# Side-chain changes in a minibinder against a protein adenylyltransferase

This site on a protein adenylyltransferase presents exposed leucine, valine and isoleucine side chains beside acidic and basic groups and the edge of a strand. The chemical problem is to cover the nonpolar surface without stripping water from polar groups that then have no partner.

Target sequence, possibly a single domain of the enzyme: MKNVEDIEKIIEKEKEELLREYKIKNIGIFGSYAKNTAKEKSDIDLIVEFEEPVSLLGVIKAENYLTELLGIRVDLVPKEDIRKELKETILKEVIYI

Starting binder, 63 residues: PTEKEIERARLFPEVVSKVSRRAPGFNPEYRERFYNIIVVSDFSDEEVTRKTTAVYRELLAAQ

Co-folded model of the target and the binder:
């Protein structure tokens, strides 16, 4: 099972493509992987900020790309989609790449 | 069908899955609206972005 450092290194190498092809200007890890409580079948929770508006289709394409890249199911969450009540908690735990 | 049309049809079930997990008010009427925008209509990528965002925001606000 990949740990958070392994995931960071893999994503860091691909930041140029994430920006160019998927419009992702900022990306971070949160949830179970960031808290080191992930199990073998845990999804990786990633928070993203886009440099321009992206459709649900665009989010899904980026999510699929990251899932293939990492070999682990990714749940990609745009920062603007996070419920207000959860935002502070999530942002405190985020490991930005 | 064009490559764009094929890709949109392939991605649509994934859109439904993601929206249904995030929006408890999701129902067959909203599914049909997304389907019409993404699959049936020949909208540009910019128009699909604008229209699906509007429907999604409406859905989230309804709860």
């Amino acid at each position: 099972m990949k740990n958070v450092e392994d995931i960071e290194k893999i994503i860091e190498k691909e930041k140029e493509e994430l920006l160019r092809e998927y419009k992702i200007k900022n990306i971070g890890i949160f949830g179970s992987y960031a808290k080191n409580t992930a199990k073998e079948k845990s999804d990786i929770d990633l928070i993203v900020e886009f440099e321009e508006p992206v459709s649900l289709l665009g989010v899904i394409k980026a999510e699929n790309y990251l899932t293939e890249l990492l070999g682990i199911r990714v749940d990609l969450v745009p920062k603007e989609d996070i419920r207000k009540e959860l935002k502070e908690t999530i942002l405190k735990e985020v490991i930005y790449i | 069908p064009t490559e764009k049309e094929i890709e949109r049809a392939r991605l649509f079930p994934e859109v439904v899955s993601k929206v249904s997990r995030r929006a408890p008010g999701f129902n067959p009427e909203y599914r049909e609206r997304f389907y019409n925008i993404i699959v049936v209509s020949d909208f540009s990528d910019e128009e699909v972005t604008r229209k699906t965002t509007a429907v999604y925001r409406e859905l989230l606000a309804a709860q």

All structures here are computed, and every effect on binding comes from a calculation rather than a measurement.

In the starting model, binder Val15, Phe34 and Tyr56 gather around target Leu56, while binder Leu11 and Ile38 meet target Leu57. The binder's first helix also reaches target Lys61, Glu63, Asn64 and Asp75. Each mutant is made from the best design so far and compared with it.

## Phe34Tyr

Predicted affinity falls sharply with Phe34Tyr. The original ring, on the binder's second helix, rests against target Leu56, whereas the mutant cannot be placed reliably. The added hydroxyl may lack room or a hydrogen-bond partner.

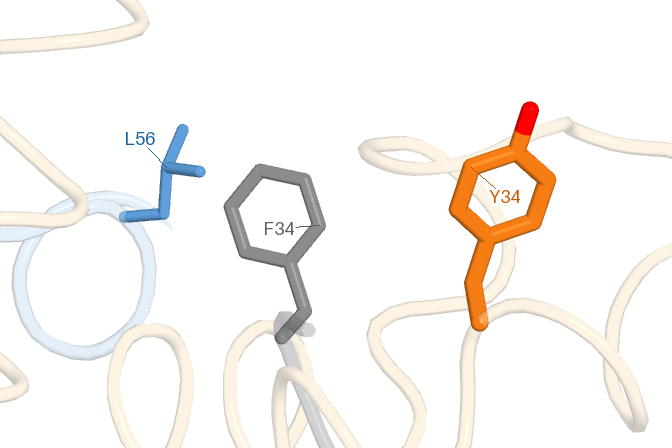
Phe34Tyr overlaid on the earlier pose near target Leu56, with the old side chain gray, the new one orange and the target blue. Throughout, dashed lines are the polar contacts of just the one model drawn; the text goes by what most predictions agree on, which may be fewer bonds.

## Phe34Val + Ile38Asn

The pair Phe34Val + Ile38Asn ranks far lower. The original residues cover target Leu56 and Leu57 respectively, and no dependable complex emerges without them. Shrinking one and making the other polar probably erodes that cover, though their effects cannot be separated.

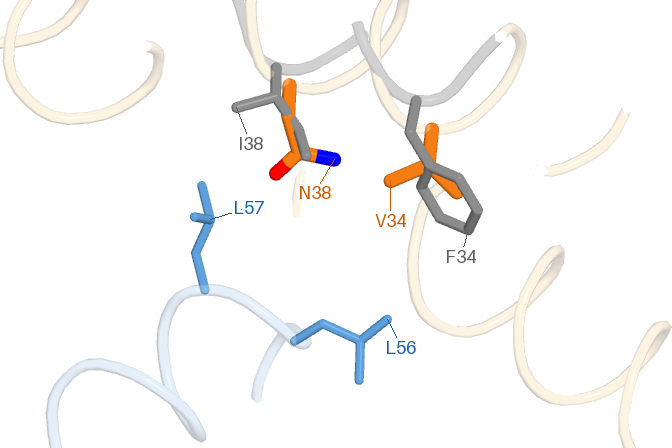
Phe34Val + Ile38Asn with target Leu56 and Leu57.

## Tyr56Ile

On the third helix, Tyr56Ile is predicted to be severely damaging. The tyrosine lies against target Leu56, but with isoleucine the binding geometry is uncertain. Nonpolar character alone seems insufficient, perhaps because the branched chain lacks the ring's reach.

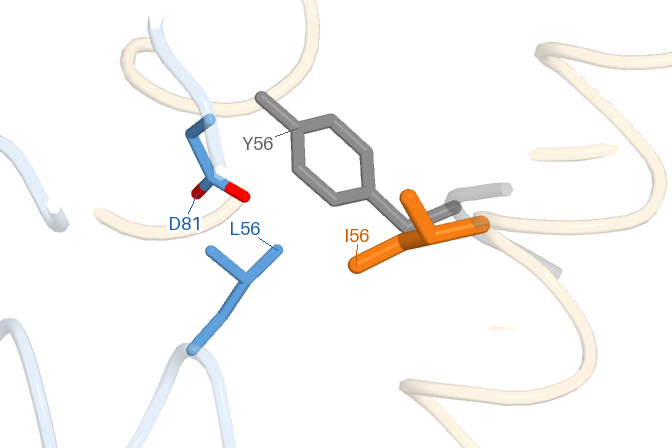
Tyr56Ile with target Leu56 and Asp81.

## Tyr56Arg

Tyr56Arg gives a poorer predicted binder. Arginine still reaches target Leu56 and adds a salt bridge to target Asp81. Among other shifts, binder Arg21 pairs with target Asp75, while binder Arg22 loses its hydrogen bond to the target Leu76 backbone. The new charge pairs apparently do not make up for what is lost.

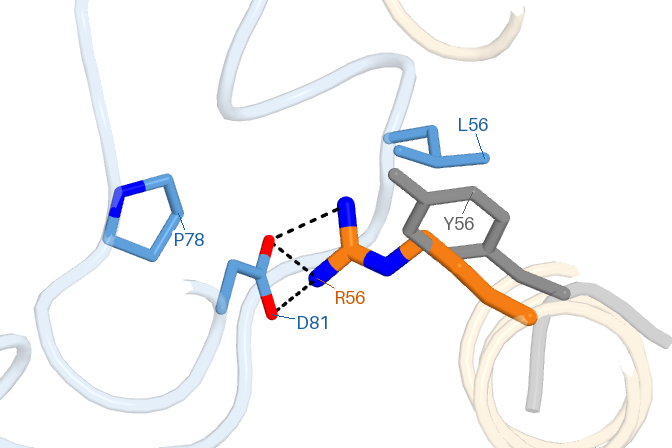
Tyr56Arg with target Leu56, Pro78 and Asp81.

## Leu11Tyr

Predicted binding is reduced by Leu11Tyr, on the first helix. Tyrosine keeps the leucine's contacts with target Leu57 and Lys61 and adds target Ile60, while binder Arg57 pairs with target Glu80. These gains do not explain the decline.

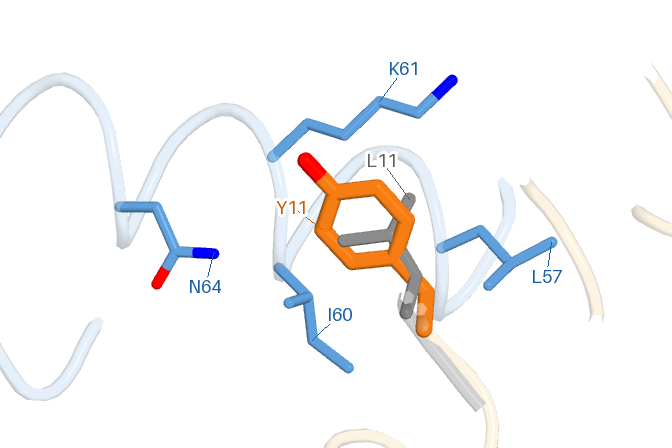
Leu11Tyr with target Leu57, Ile60, Lys61 and Asn64.

## Arg21His

The Arg21His mutant ranks much lower. Both residues only graze target Asp75, but further along the first helix, binder Glu7 and Leu11 lose their packing against target Lys61, and binder Val15 leaves target Leu56. The cost may lie in how the whole helix sits.

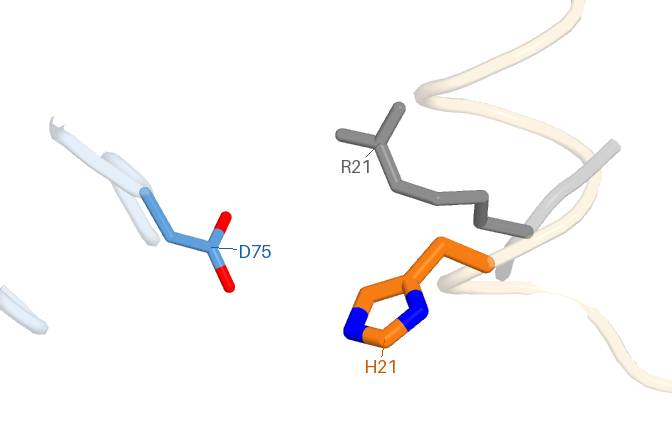
Arg21His with target Asp75.

## Leu11Glu

With Leu11Glu, predicted affinity falls steeply. The leucine touches target Leu57 and Lys61, whereas the mutant has no trustworthy placement. A carboxylate beside the target's leucine plausibly costs more than attraction to the lysine could repay.

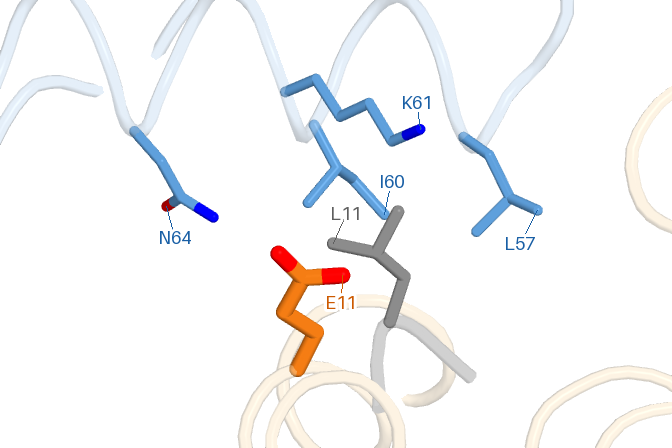
Leu11Glu with target Leu57, Ile60, Lys61 and Asn64.

## Pro1Met + Glu14Gln

Together, Pro1Met + Glu14Gln reduce predicted binding. Binder position 1 has no lasting target contact in either form, and glutamine keeps the glutamate's contact with target Ile60 and hydrogen bond to target Asn64. Elsewhere, binder Glu7 loses packing against target Lys61, and binder Arg22 its bond to the target Leu76 backbone. Neither change can be blamed alone.

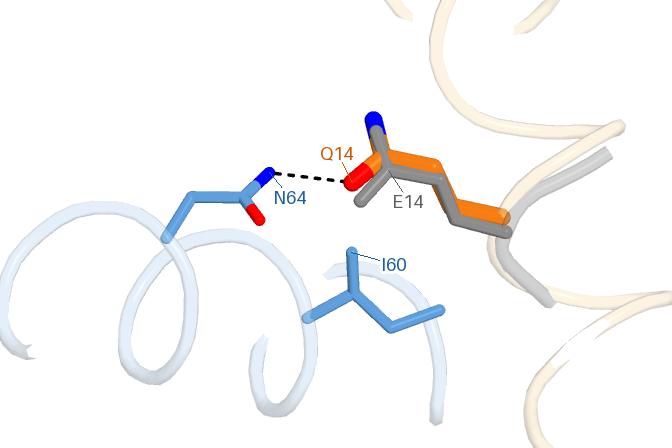
Glu14Gln with target Ile60 and Asn64.

## Thr49Asn + Tyr56Lys

Thr49Asn + Tyr56Lys makes a far poorer predicted binder. On the third helix, the threonine lies along target Pro53, Val54 and Ser55, and the tyrosine against target Leu56. The mutant's position is unresolved, and either change could disrupt this packing.

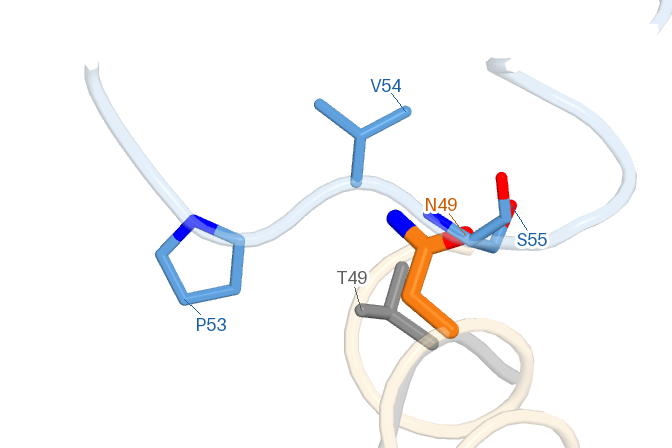
Thr49Asn overlaid on the earlier pose, with target Pro53, Val54 and Ser55.

## Glu14Ala

Glu14Ala ranks lower. Alanine still touches target Ile60 but cannot hydrogen-bond to target Asn64, a likely part of the cost. Binder Arg22 also loses its bond to the target backbone, and binder Thr49 withdraws from target Pro53 and Val54. The starting sequence remains the best design so far.

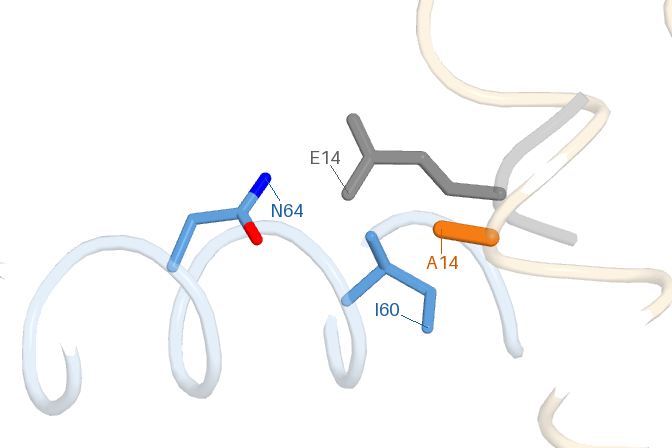
Glu14Ala with target Ile60 and Asn64.

## Pro13Ala

Predicted affinity rises with Pro13Ala, which is carried forward. Neither residue holds a target contact, but alanine restores a backbone hydrogen-bond donor and may make the first helix more regular. Binder Arg21 now forms salt bridges with target Glu63 and Asp75, and binder Lys18 settles against that glutamate. Binder Glu7 and Leu11 release target Lys61.

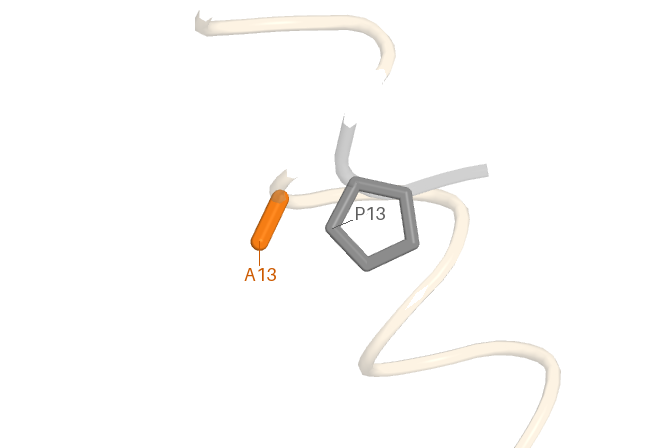
Pro13Ala, with no target residue near enough to draw.

## Leu11Val

Leu11Val is predicted to be tolerated, ranking about level, and is not kept. Valine preserves the contact with target Leu57, and binder Val15 gains one with target Leu56. A smaller aliphatic side chain seems sufficient here.

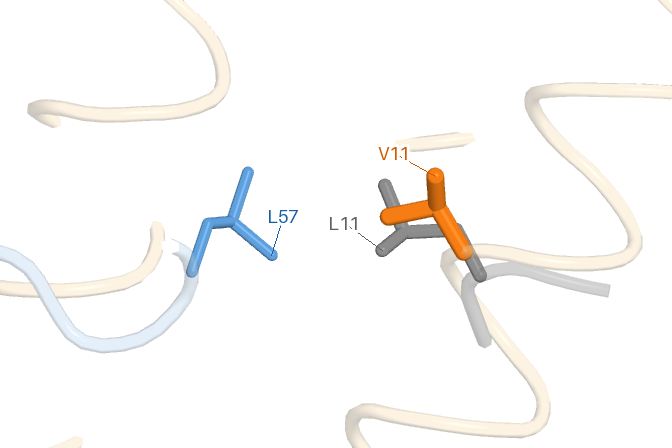
Leu11Val with target Leu57.

## Glu14Thr

Predicted binding is greatly reduced by Glu14Thr. Like alanine, threonine keeps the contact with target Ile60 but loses the hydrogen bond to target Asn64. Its poor helix-forming tendency might explain the larger penalty, although the two mutants have different parents.

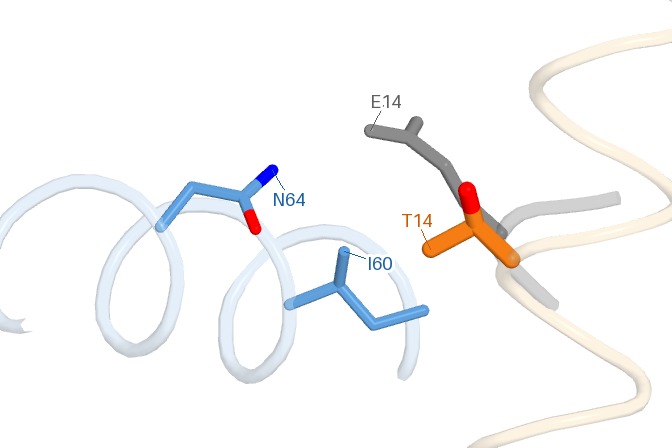
Glu14Thr with target Ile60 and Asn64.

## Arg22Gln

Arg22Gln ranks higher and joins Pro13Ala in the best design so far. The arginine leans on target Val77, whereas glutamine only brushes target Asp75, Leu76 and Val77. Binder Val19 gains contact with target Leu56, so the shorter, neutral residue may let the first helix seat better.

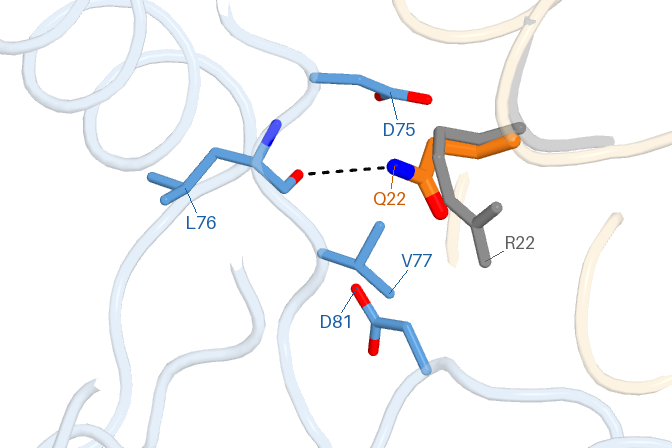
Arg22Gln with target Asp75, Leu76, Val77 and Asp81.

## Leu60Phe

On the third helix, Leu60Phe is predicted to be strongly damaging. Both side chains touch target Asp81, so the contacts offer no explanation. The rigid ring may be too bulky.

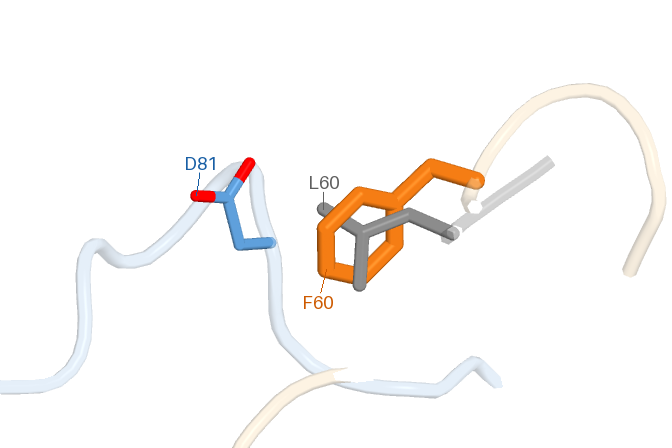
Leu60Phe with target Asp81.

## Val19Ile

Val19Ile yields a much poorer predicted binder. Valine sits against target Leu56, but isoleucine scarcely meets it, and binder Val15 picks up that contact. The extra carbon probably upsets a close fit.

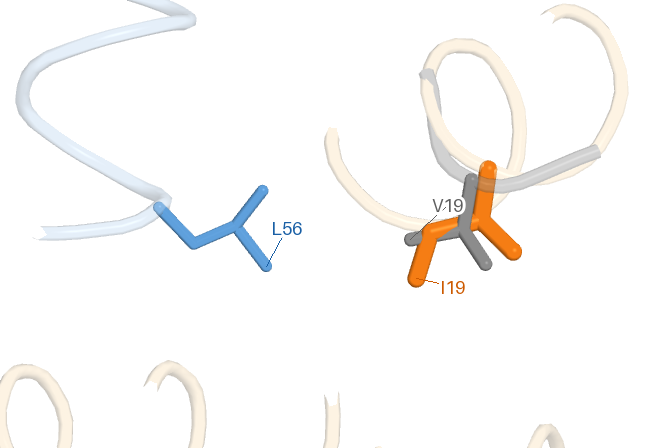
Val19Ile with target Leu56.

## Lys18Tyr + Thr53Asn

Predicted binding is improved by Lys18Tyr + Thr53Asn, and both changes are kept. Tyrosine gives up the lysine's salt bridges to target Glu63 and Asp75. It retains packing against target Ile60 and Glu63 and the hydrogen bond to the target Leu76 backbone, and adds target Leu56 and Val59. Asparagine, like threonine, touches target Ser55 and hydrogen-bonds to the target Leu56 backbone.

Elsewhere, binder Val15 replaces binder Glu14 against target Ile60, binder Phe34 meets target Leu56, and binder Tyr56 and Arg57 lose hydrogen bonds. Broader nonpolar cover may explain the gain, but neither change is tested alone.

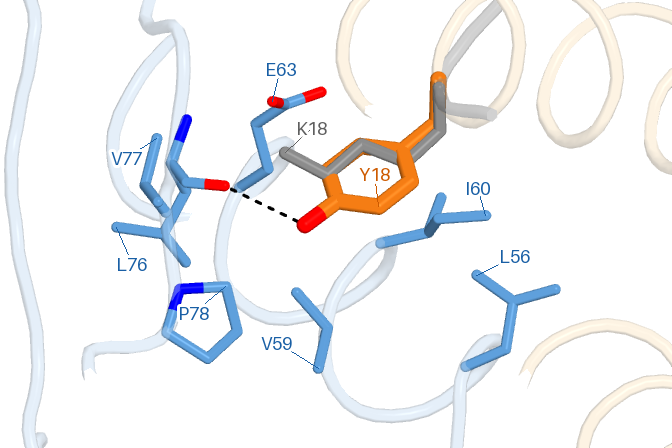
Lys18Tyr with target Leu56, Val59, Ile60, Glu63, Leu76, Val77 and Pro78.

## Pro13Ala + Lys18Tyr + Arg22Gln + Thr53Asn

The best design overall carries these four changes, ranks far higher than the start and has a confidently modelled interface.

Final sequence: PTEKEIERARLFAEVVSYVSRQAPGFNPEYRERFYNIIVVSDFSDEEVTRKTNAVYRELLAAQ

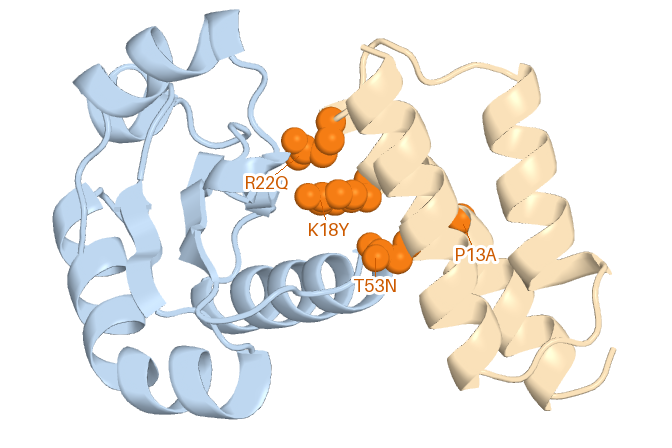
The final complex, with the target pale blue, the binder pale orange and the changed side chains as orange spheres.

The predictions favor closely fitted cover over target Leu56, supplied by binder Val19, Phe34 and Tyr56, and an aliphatic residue at binder position 11 against target Leu57. They also favor binder Tyr18 and Asn53 as a pair, combining packing with hydrogen bonds to the target backbone. Around this center, binder Glu14 bonds to target Asn64, binder Arg21 pairs with target Glu63 and Asp75, and binder Arg57 and Leu60 meet target Asp81.

Within the binder's first helix, the predictions prefer alanine to proline at position 13 and glutamine to arginine at 22. They argue against extra bulk at binder positions 19, 34 and 60, glutamate or tyrosine at 11, and the tested replacements for Glu14, Arg21 and Tyr56. Added contacts or salt bridges do not by themselves signal higher predicted affinity.